A nanobody against a Mucilaginibacter antibiotic biosynthesis monooxygenase

The starting design is a nanobody that sets all three CDR loops against a mostly helical face of an antibiotic biosynthesis monooxygenase from Mucilaginibacter. Every structure and binding effect here comes from computation, not measurement.

Target: MKHSIIQYTVKEGRANENEGLIRDMFAQLQVEKPTGIEYVVYKTGDSSFMHMIAFDSDDANNQFTEMPAFNAFRAALKERIETPPERTDVSQVGNYKRGE

Starting nanobody: QVQLQESGGGLVAAGGSLRLSCAASGNTFGIALMGWYRQAPGKERELVASILSTGYTKYADSVKGRFTISRDNAKNTVYLAMASLKPEDTAVYYCAAIQVLIGRSPYEKMTVTEYWGQGTQVTVSS

Folding the sequences together gives this model.
């Protein structure tokens, strides 16, 4: 899987809006249930977010980036952010989930 | 907990119109996606239309141009305007909502929960 970390801070008062757009993404994923995608979002401060996303193929990447919820999230992101998004491509060293 | 209540189903002649409503009540914060599914006798349940909190919509090919989904976020209500109804639209129509709650503390996990209404019958006579 190809893993990326994306970090950014949104402008004061825009965190609830940003979370709503993120909720739409997870709701759409719940309905469409695409395979080959790992996605988690952390709130790292009152207005700061970290997205961890991984794709096992270009097709999985395309399914995610073609989602209307992702396009809605991206469309006004520059207007919402206080700091430019920082993307880091990473390698997974380990992963553990309880009960696995 | 979220409860979904459908209304507006019934019997209508082919070419006619109906408007379905579905109101969400209870712990409604975080309802991100609302939609309509249908199940005809002997068939699997299928998506009819869905709408995101931003107003972005998706339709099944079989209903494009005839059905319109809309939502009122303040009332937590989703609507399906059905026009040019055909006998093949006969089904039980189910309201669905996807609630996403983002964890607010270090040990609190995000949850994604599907809610379903009890369904409302739509019958289109030829």
């Amino acid at each position: 899987m190809k893993h990326s970390i994306i970090q950014y801070t949104v402008k004061e008062g825009r965190a609830n809006e940003n979370e709503g757009l993120i909720r739409d993404m997870f709701a759409q994923l719940q309905v469409e249930k695409p395979t080959g995608i790992e996605y988690v979002v952390y709130k790292t401060g009152d207005s700061s977010f970290m997205h961890m996303i991984a794709f096992d193929s270009d097709d999985a990447n395309n399914q995610f980036t073609e989602m209307p919820a992702f396009n809605a999230f991206r469309a006004a992101l520059k207007e919402r952010i206080e700091t430019p998004p920082e993307r880091t491509d990473v390698s997974q060293v380990g992963n553990y989930k309880r009960g696995e | 907990q979220v409860q979904l209540q459908e209304s507006g189903g019934g019997l209508v002649a082919a070419g006619g119109s109906l408007r379905l409503s579905c109101a969400a009540s209870g712990n409604t914060f975080g309802i991100a996606l609302m939609g309509w599914y249908r199940q005809a006798p002997g068939k699997e349940r299928e998506l009819v239309a869905s709408i995101l909190s931003t107003g972005y919509t998706k339709y099944a090919d079989s209903v494009k141009g005839r059905f319109t989904i809309s939502r009122d976020n303040a009332k937590n209500t989703v609507y399906l305007a059905m026009a040019s109804l055909k006998p093949e639209d006969t089904a039980v129509y189910y309201c669905a909502a996807i609630q996403v709650l983002i964890g607010r503390s270090p040990y609190e996990k995000m949850t994604v929960t599907e809610y379903w209404g009890q369904g409302t019958q739509v019958t289109v006579s030829s």

Numbering is sequential along each chain, with no antibody scheme. CDR1 rests on the target's Arg23, Asp24 and Val31. CDR2 hydrogen-bonds to Asp24, forms a salt bridge with Glu32 and reaches Pro68 and Ala69. CDR3 runs along the target from Glu19 to Lys33. Each candidate is made from, and compared with, the best design so far, called the parent.

1. With Thr54 to Ser and Tyr56 to Pro in CDR2, does the nanobody bind more tightly than the starting design? Yes, it is predicted to. Thr54 only grazes the target, whereas Ser54 hydrogen-bonds to the target's Asp24 through both backbone and side chain. Pro56 keeps the tyrosine's contact with the target's Pro68 and adds Ala72, though the binder's Ile102 loses Arg23. The smaller residues may let the loop settle closer, but their effects cannot be separated. Both carry forward.

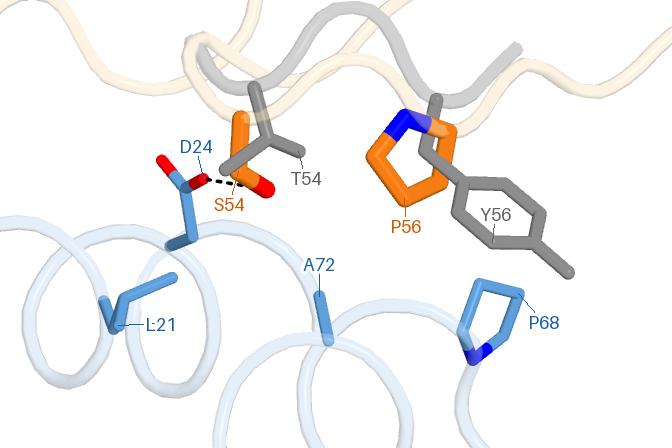
Thr54 to Ser and Tyr56 to Pro near Leu21, Asp24, Pro68 and Ala72, with old side chains gray, new ones orange and target residues blue. Each close-up shows one of several predicted models, with close polar atoms joined by dashes; only those that persist from model to model count as bonds in the text.

2. Do Gly30 to Asn, Leu52 to Gly and Met110 to Leu make the binder stickier? No, far less sticky in the prediction. Asn30 in CDR1 gains a hold on the target's Arg23, but Gly52 in CDR2 gives up the leucine's packing against Asp24 and Ala69, and Leu110 in CDR3 loses the target's Phe26. Lost nonpolar contact probably outweighs the gain, and the parent stays.

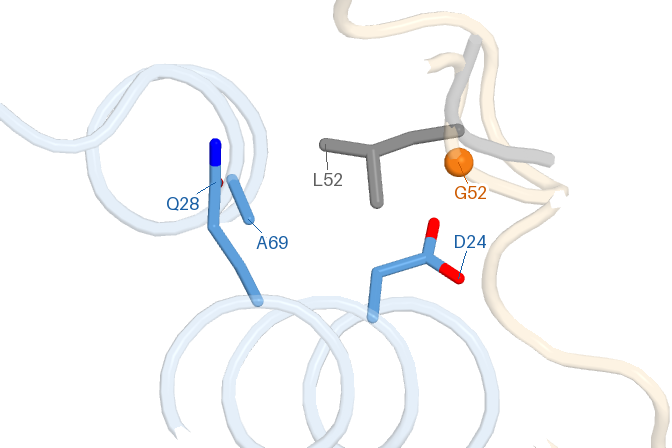
Leu52 to Gly beside the target's Asp24, Gln28 and Ala69.

3. What is the effect of Ile98 to Val, Gly103 to Pro and Val112 to Ile, all in CDR3? Positive, as modelled. Val98 keeps the target's Ala27 but releases Val31, Ile112 meets Gln30 as the valine did, and the binder's Leu33 picks up Ala27. Position 103 has no lasting contact either way, though proline might stiffen the loop. The contacts do not clearly explain the gain. All three mutations join the parent.

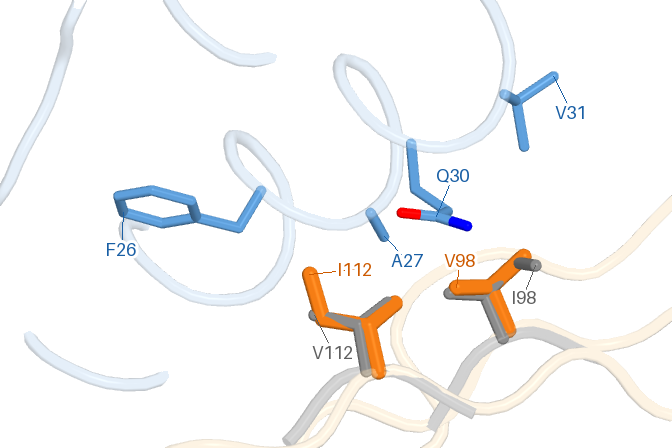
Ile98 to Val and Val112 to Ile with the target's Phe26, Ala27, Gln30 and Val31.

4. Does the candidate with Ser54 to Glu bind more tightly than the parent? No, predicted binding is weaker. Glu54 keeps the backbone hydrogen bond to the target's Asp24 and touches Leu21, but replaces the serine's side-chain bond with a negative charge beside that aspartate. Repulsion is a likely cause, and the binder's Phe29 also leaves Arg23. Ser54 stays.

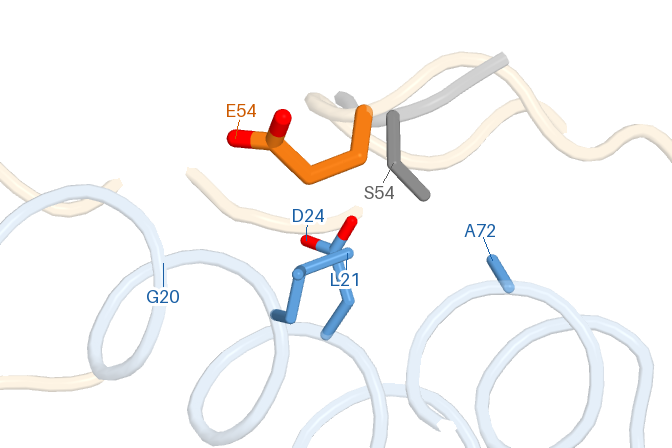
Ser54 to Glu among the target's Gly20, Leu21, Asp24 and Ala72.

5. Is the binder stickier with Phe29 to Met, Leu33 to Pro and Leu52 to Gly? No, it is computed to be much less sticky, and it cannot be reliably placed on the target. In the parent, Phe29 covers the target's Arg23, Leu33 meets Ala27 and Val31, and Leu52 meets Asp24 and Ala69. Changing these CDR1 and CDR2 supports together may remove too much packing. None is kept.

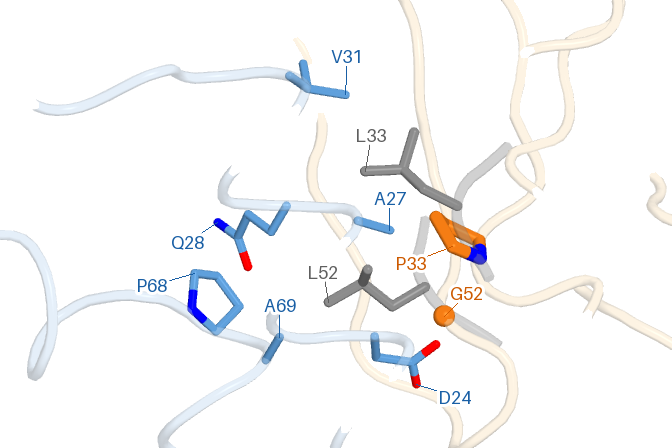
Leu33 to Pro and Leu52 to Gly with the target's Asp24, Ala27, Val31 and Ala69.

6. What do Phe29 to Asp and Val100 to Ile do to binding? The predicted effect is strongly negative. Ile100 in CDR3 keeps the target's Arg23 and Ala27 and adds Phe26. Asp29, however, forms no stable contact where the phenyl ring lay against Arg23, despite the opposite charges, and the binder's Ala32 loses Arg23 and Asp24. A loosened CDR1 seems responsible, though neither mutation is tested alone. Both are dropped.

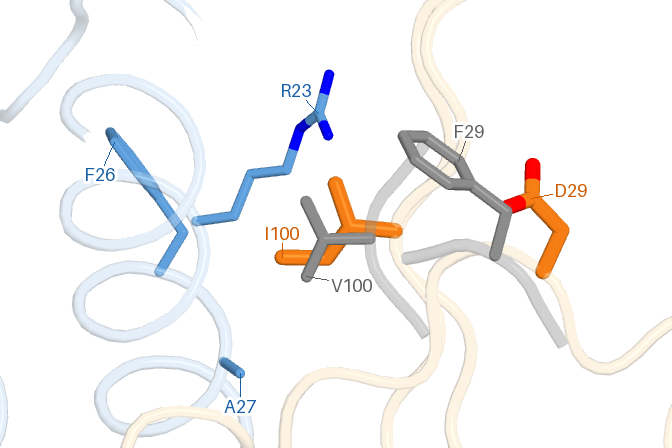
Val100 to Ile and Phe29 to Asp near the target's Arg23, Phe26 and Ala27.

7. Does Ile102 to Leu give tighter binding than the parent? Yes, the modelled binding is tighter. The isoleucine in CDR3 touches only the target's Glu19, while leucine also reaches Arg23. Branching one carbon farther out probably fits it better against the nonpolar stems of these charged side chains. This candidate becomes the parent.

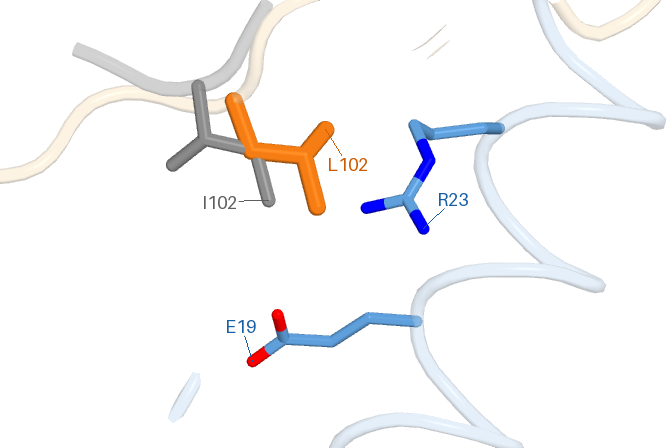
Ile102 to Leu beside the target's Glu19 and Arg23.

8. Does Val100 to Asp make the binder stickier? No, it is expected to be far less sticky. Valine lies against the target's Arg23 and Ala27. Aspartate gains a salt bridge and a backbone hydrogen bond to Arg23 but loses that packing, and the binder's Phe29 and Ala32 come off the target as contacts appear around its Gln28 and Val31. The charge apparently shifts the fit at a spot suited to a nonpolar group. Val100 stays.

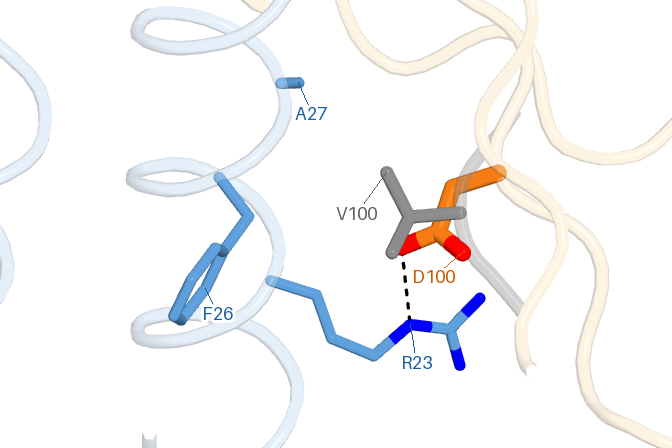
Val100 to Asp with the target's Arg23, Phe26 and Ala27.

9. What is the predicted effect of Ser53 to Arg? Neutral. The serine in CDR2 hydrogen-bonds to the target's Asp24, whereas arginine merely brushes it and forms no salt bridge. The binder's Val100 gains the target's Phe26. The serine's bond seems dispensable, perhaps because Ser54 still holds Asp24. The parent is retained.

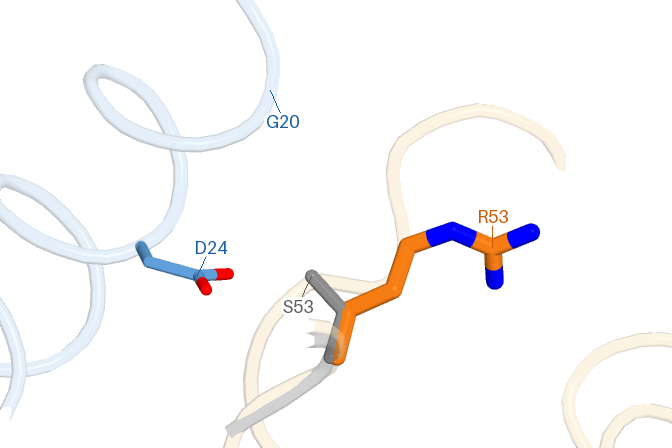
Ser53 to Arg near the target's Gly20 and Asp24.

10. With Ala32 to Tyr, Ser54 to Asp and Lys58 to Glu, does the candidate bind more tightly? No, predicted binding is far weaker, with no trustworthy placement. In the parent, Ala32 nestles against the target's Arg23 and Asp24, Ser54 bonds to Asp24, and Lys58 pairs with Glu32. Tyrosine could crowd the first site, and each new acid would face a target acid. Any of these might be responsible, and all are discarded.

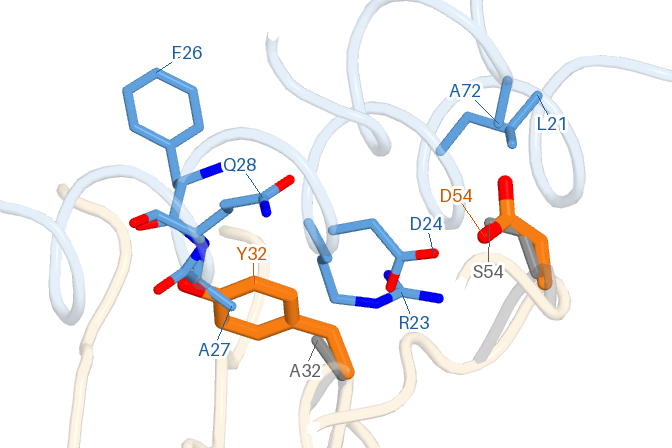
Ala32 to Tyr and Ser54 to Asp, laid onto the parent's pose, near the target's Leu21, Arg23, Asp24 and Ala27.

11. Do Ala32 to Arg and Leu33 to Arg make CDR1 stickier to the target? No, the prediction is much less sticky, and the binding arrangement is uncertain. Ala32 sits against the target's Arg23 and Asp24, and Leu33 against Val31. Long, charged side chains probably suit these close contacts poorly, even with Asp24 nearby. The parent stands.

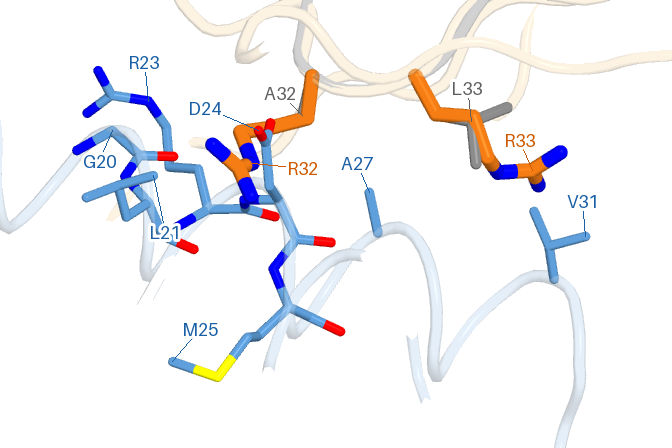
Ala32 to Arg and Leu33 to Arg, laid onto the parent's pose, with the target's Arg23, Asp24, Ala27 and Val31.

12. What effect does Ser54 to Ala have on binding? Neutral, by computation. Alanine loses the side-chain hydrogen bond to the target's Asp24 but keeps the backbone one, and the binder's Ser53 swaps its side-chain bond to Asp24 for a backbone bond. A small, uncharged residue thus seems sufficient here, with or without a hydroxyl. Ser54 remains.

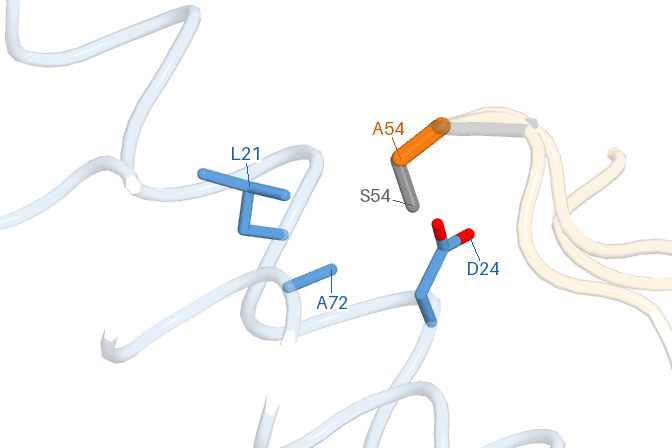
Ser54 to Ala near the target's Leu21, Asp24 and Ala72.

13. Do Leu33 to Ile, Ser54 to Arg and Lys58 to Arg tighten binding? No, modelled binding is much weaker. Ile33 adds the target's Ala27 and Gln28 to Val31, Arg54 trades hydrogen bonds to Asp24 for a salt bridge, and Arg58 keeps the bridge to Glu32 while reaching Pro68. Yet the binder's Phe29 and Ala32 lose the target as framework residues Tyr37 and Leu47 meet its Val31. The nanobody seems to tilt, at a cost the new contacts do not repay. Nothing carries forward.

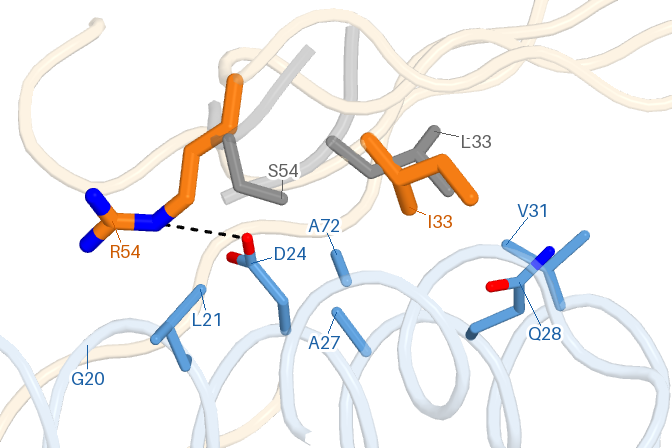
Ser54 to Arg and Leu33 to Ile with the target's Gly20, Asp24, Ala27, Gln28 and Val31.

14. Is the binder stickier with Val100 to Lys? No, it is predicted to be far less sticky, and no dependable complex emerges. Lysine would put a long, positive side chain where valine fits against the target's Arg23 and Ala27. Since aspartate also fares badly, this site appears to disfavor either charge. Val100 is kept.

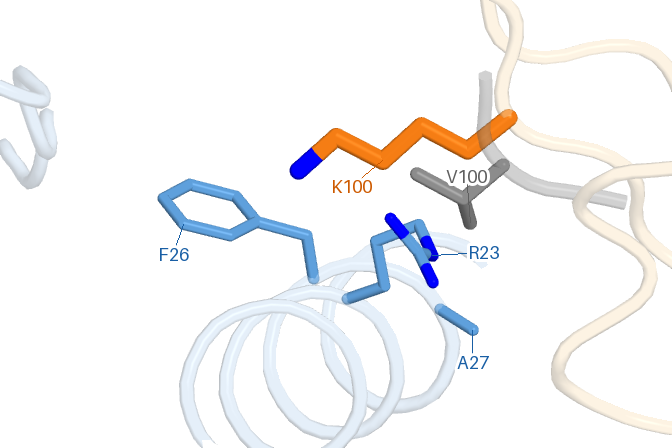
Val100 to Lys beside the target's Arg23, Phe26 and Ala27.

15. How do Phe29 to Tyr, Ala32 to Leu and Ser53 to Gly affect binding? Very negatively, in the prediction. Tyr29 loses the target's Arg23, Leu32 keeps Arg23 but exchanges Asp24 for Ala27, and Gly53 no longer holds Asp24. The binder's Ser54 also loses its backbone bond to Asp24, and Pro56 slips off the target's Ala72. Extra bulk in CDR1 may push both loops out of place, though no single cause is isolated. The parent is unchanged.

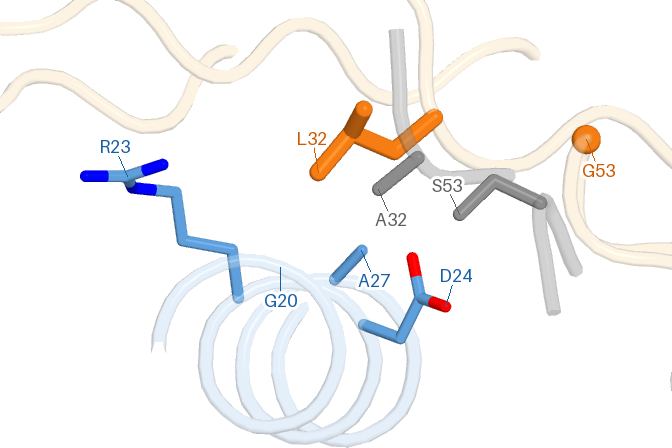
Ala32 to Leu and Ser53 to Gly near the target's Gly20, Arg23, Asp24 and Ala27.

16. Does the candidate with Leu102 to Lys bind more tightly? No, computed binding is weaker. Lysine forms a salt bridge with the target's Glu19 but gives up the leucine's packing on Glu19 and Arg23, and comes near the target's like-charged Lys43. The binder's Met110 also loses Phe26. The bridge seems too little compensation, so Leu102 stays.

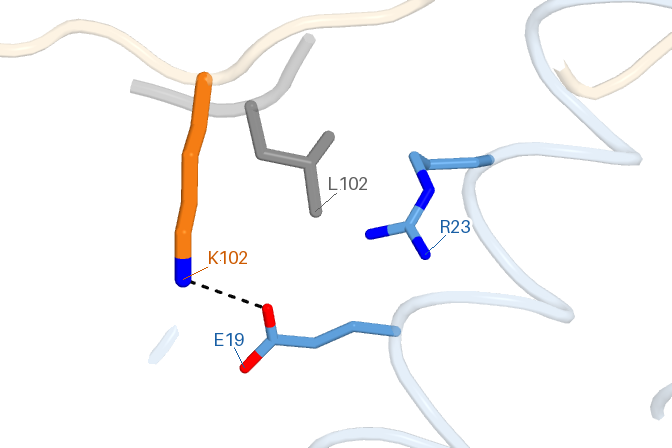
Leu102 to Lys with the target's Glu19 and Arg23.

17. Do Phe29 to Asp, Leu102 to Gly and Ile112 to Arg make the binder stickier? No, it is expected to be much less sticky. Arg112 keeps the isoleucine's contacts with the target's Phe26 and Gln30 and adds a hydrogen bond to Gln30. However, Asp29 and Gly102 both fall away from the target, and the binder's Met110 loses Phe26. Uncovering the target's Arg23 is a plausible cause. The candidate is set aside.

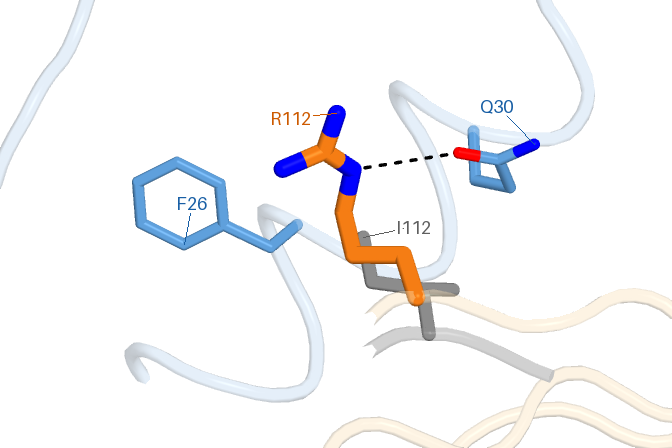
Ile112 to Arg beside the target's Phe26 and Gln30.

The best design overall is candidate 7, carrying Thr54 to Ser, Tyr56 to Pro, Ile98 to Val, Ile102 to Leu, Gly103 to Pro and Val112 to Ile. It is predicted to bind far better than the start, with a confidently modelled interface.

Final nanobody: QVQLQESGGGLVAAGGSLRLSCAASGNTFGIALMGWYRQAPGKERELVASILSSGPTKYADSVKGRFTISRDNAKNTVYLAMASLKPEDTAVYYCAAVQVLLPRSPYEKMTITEYWGQGTQVTVSS

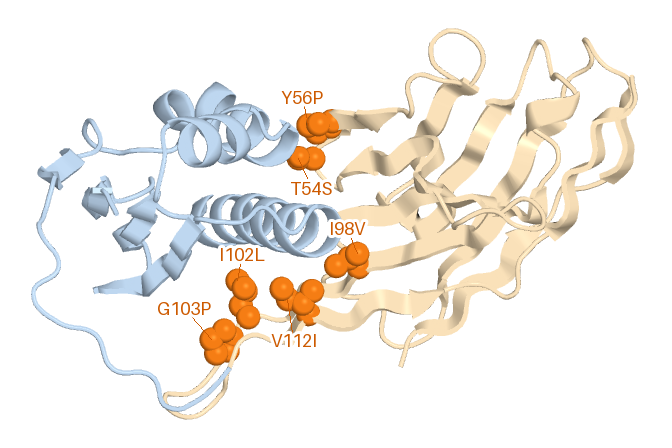
The final complex, with the target pale blue, the binder pale orange and side chains that differ from the start as orange spheres.

What does this target want from a binder? The predictions favor nonpolar cover along its helix, especially at Arg23, which the binder's Phe29, Ala32, Val100 and Leu102 surround. Single mutations support valine over either charge at 100, and leucine over isoleucine or lysine at 102. The favored design also has Leu33 on the target's Val31, Val98 on Ala27, Met110 and Ile112 on Phe26, and Leu52 and Pro56 around Pro68, though these positions change only in groups.

For polar contacts, the predictions favor a small, uncharged residue at binder position 54 whose backbone bonds to the target's Asp24, while position 53 tolerates serine or arginine. The binder's Lys58 and Glu114 pair with the target's Glu32 and Lys33, but neither is tested alone. The predictions disfavor an acid facing Asp24 and trading nonpolar packing for a salt bridge. Combinations that enlarge Ala32, replace Phe29 or shrink Leu52 to glycine all fare far worse as modelled.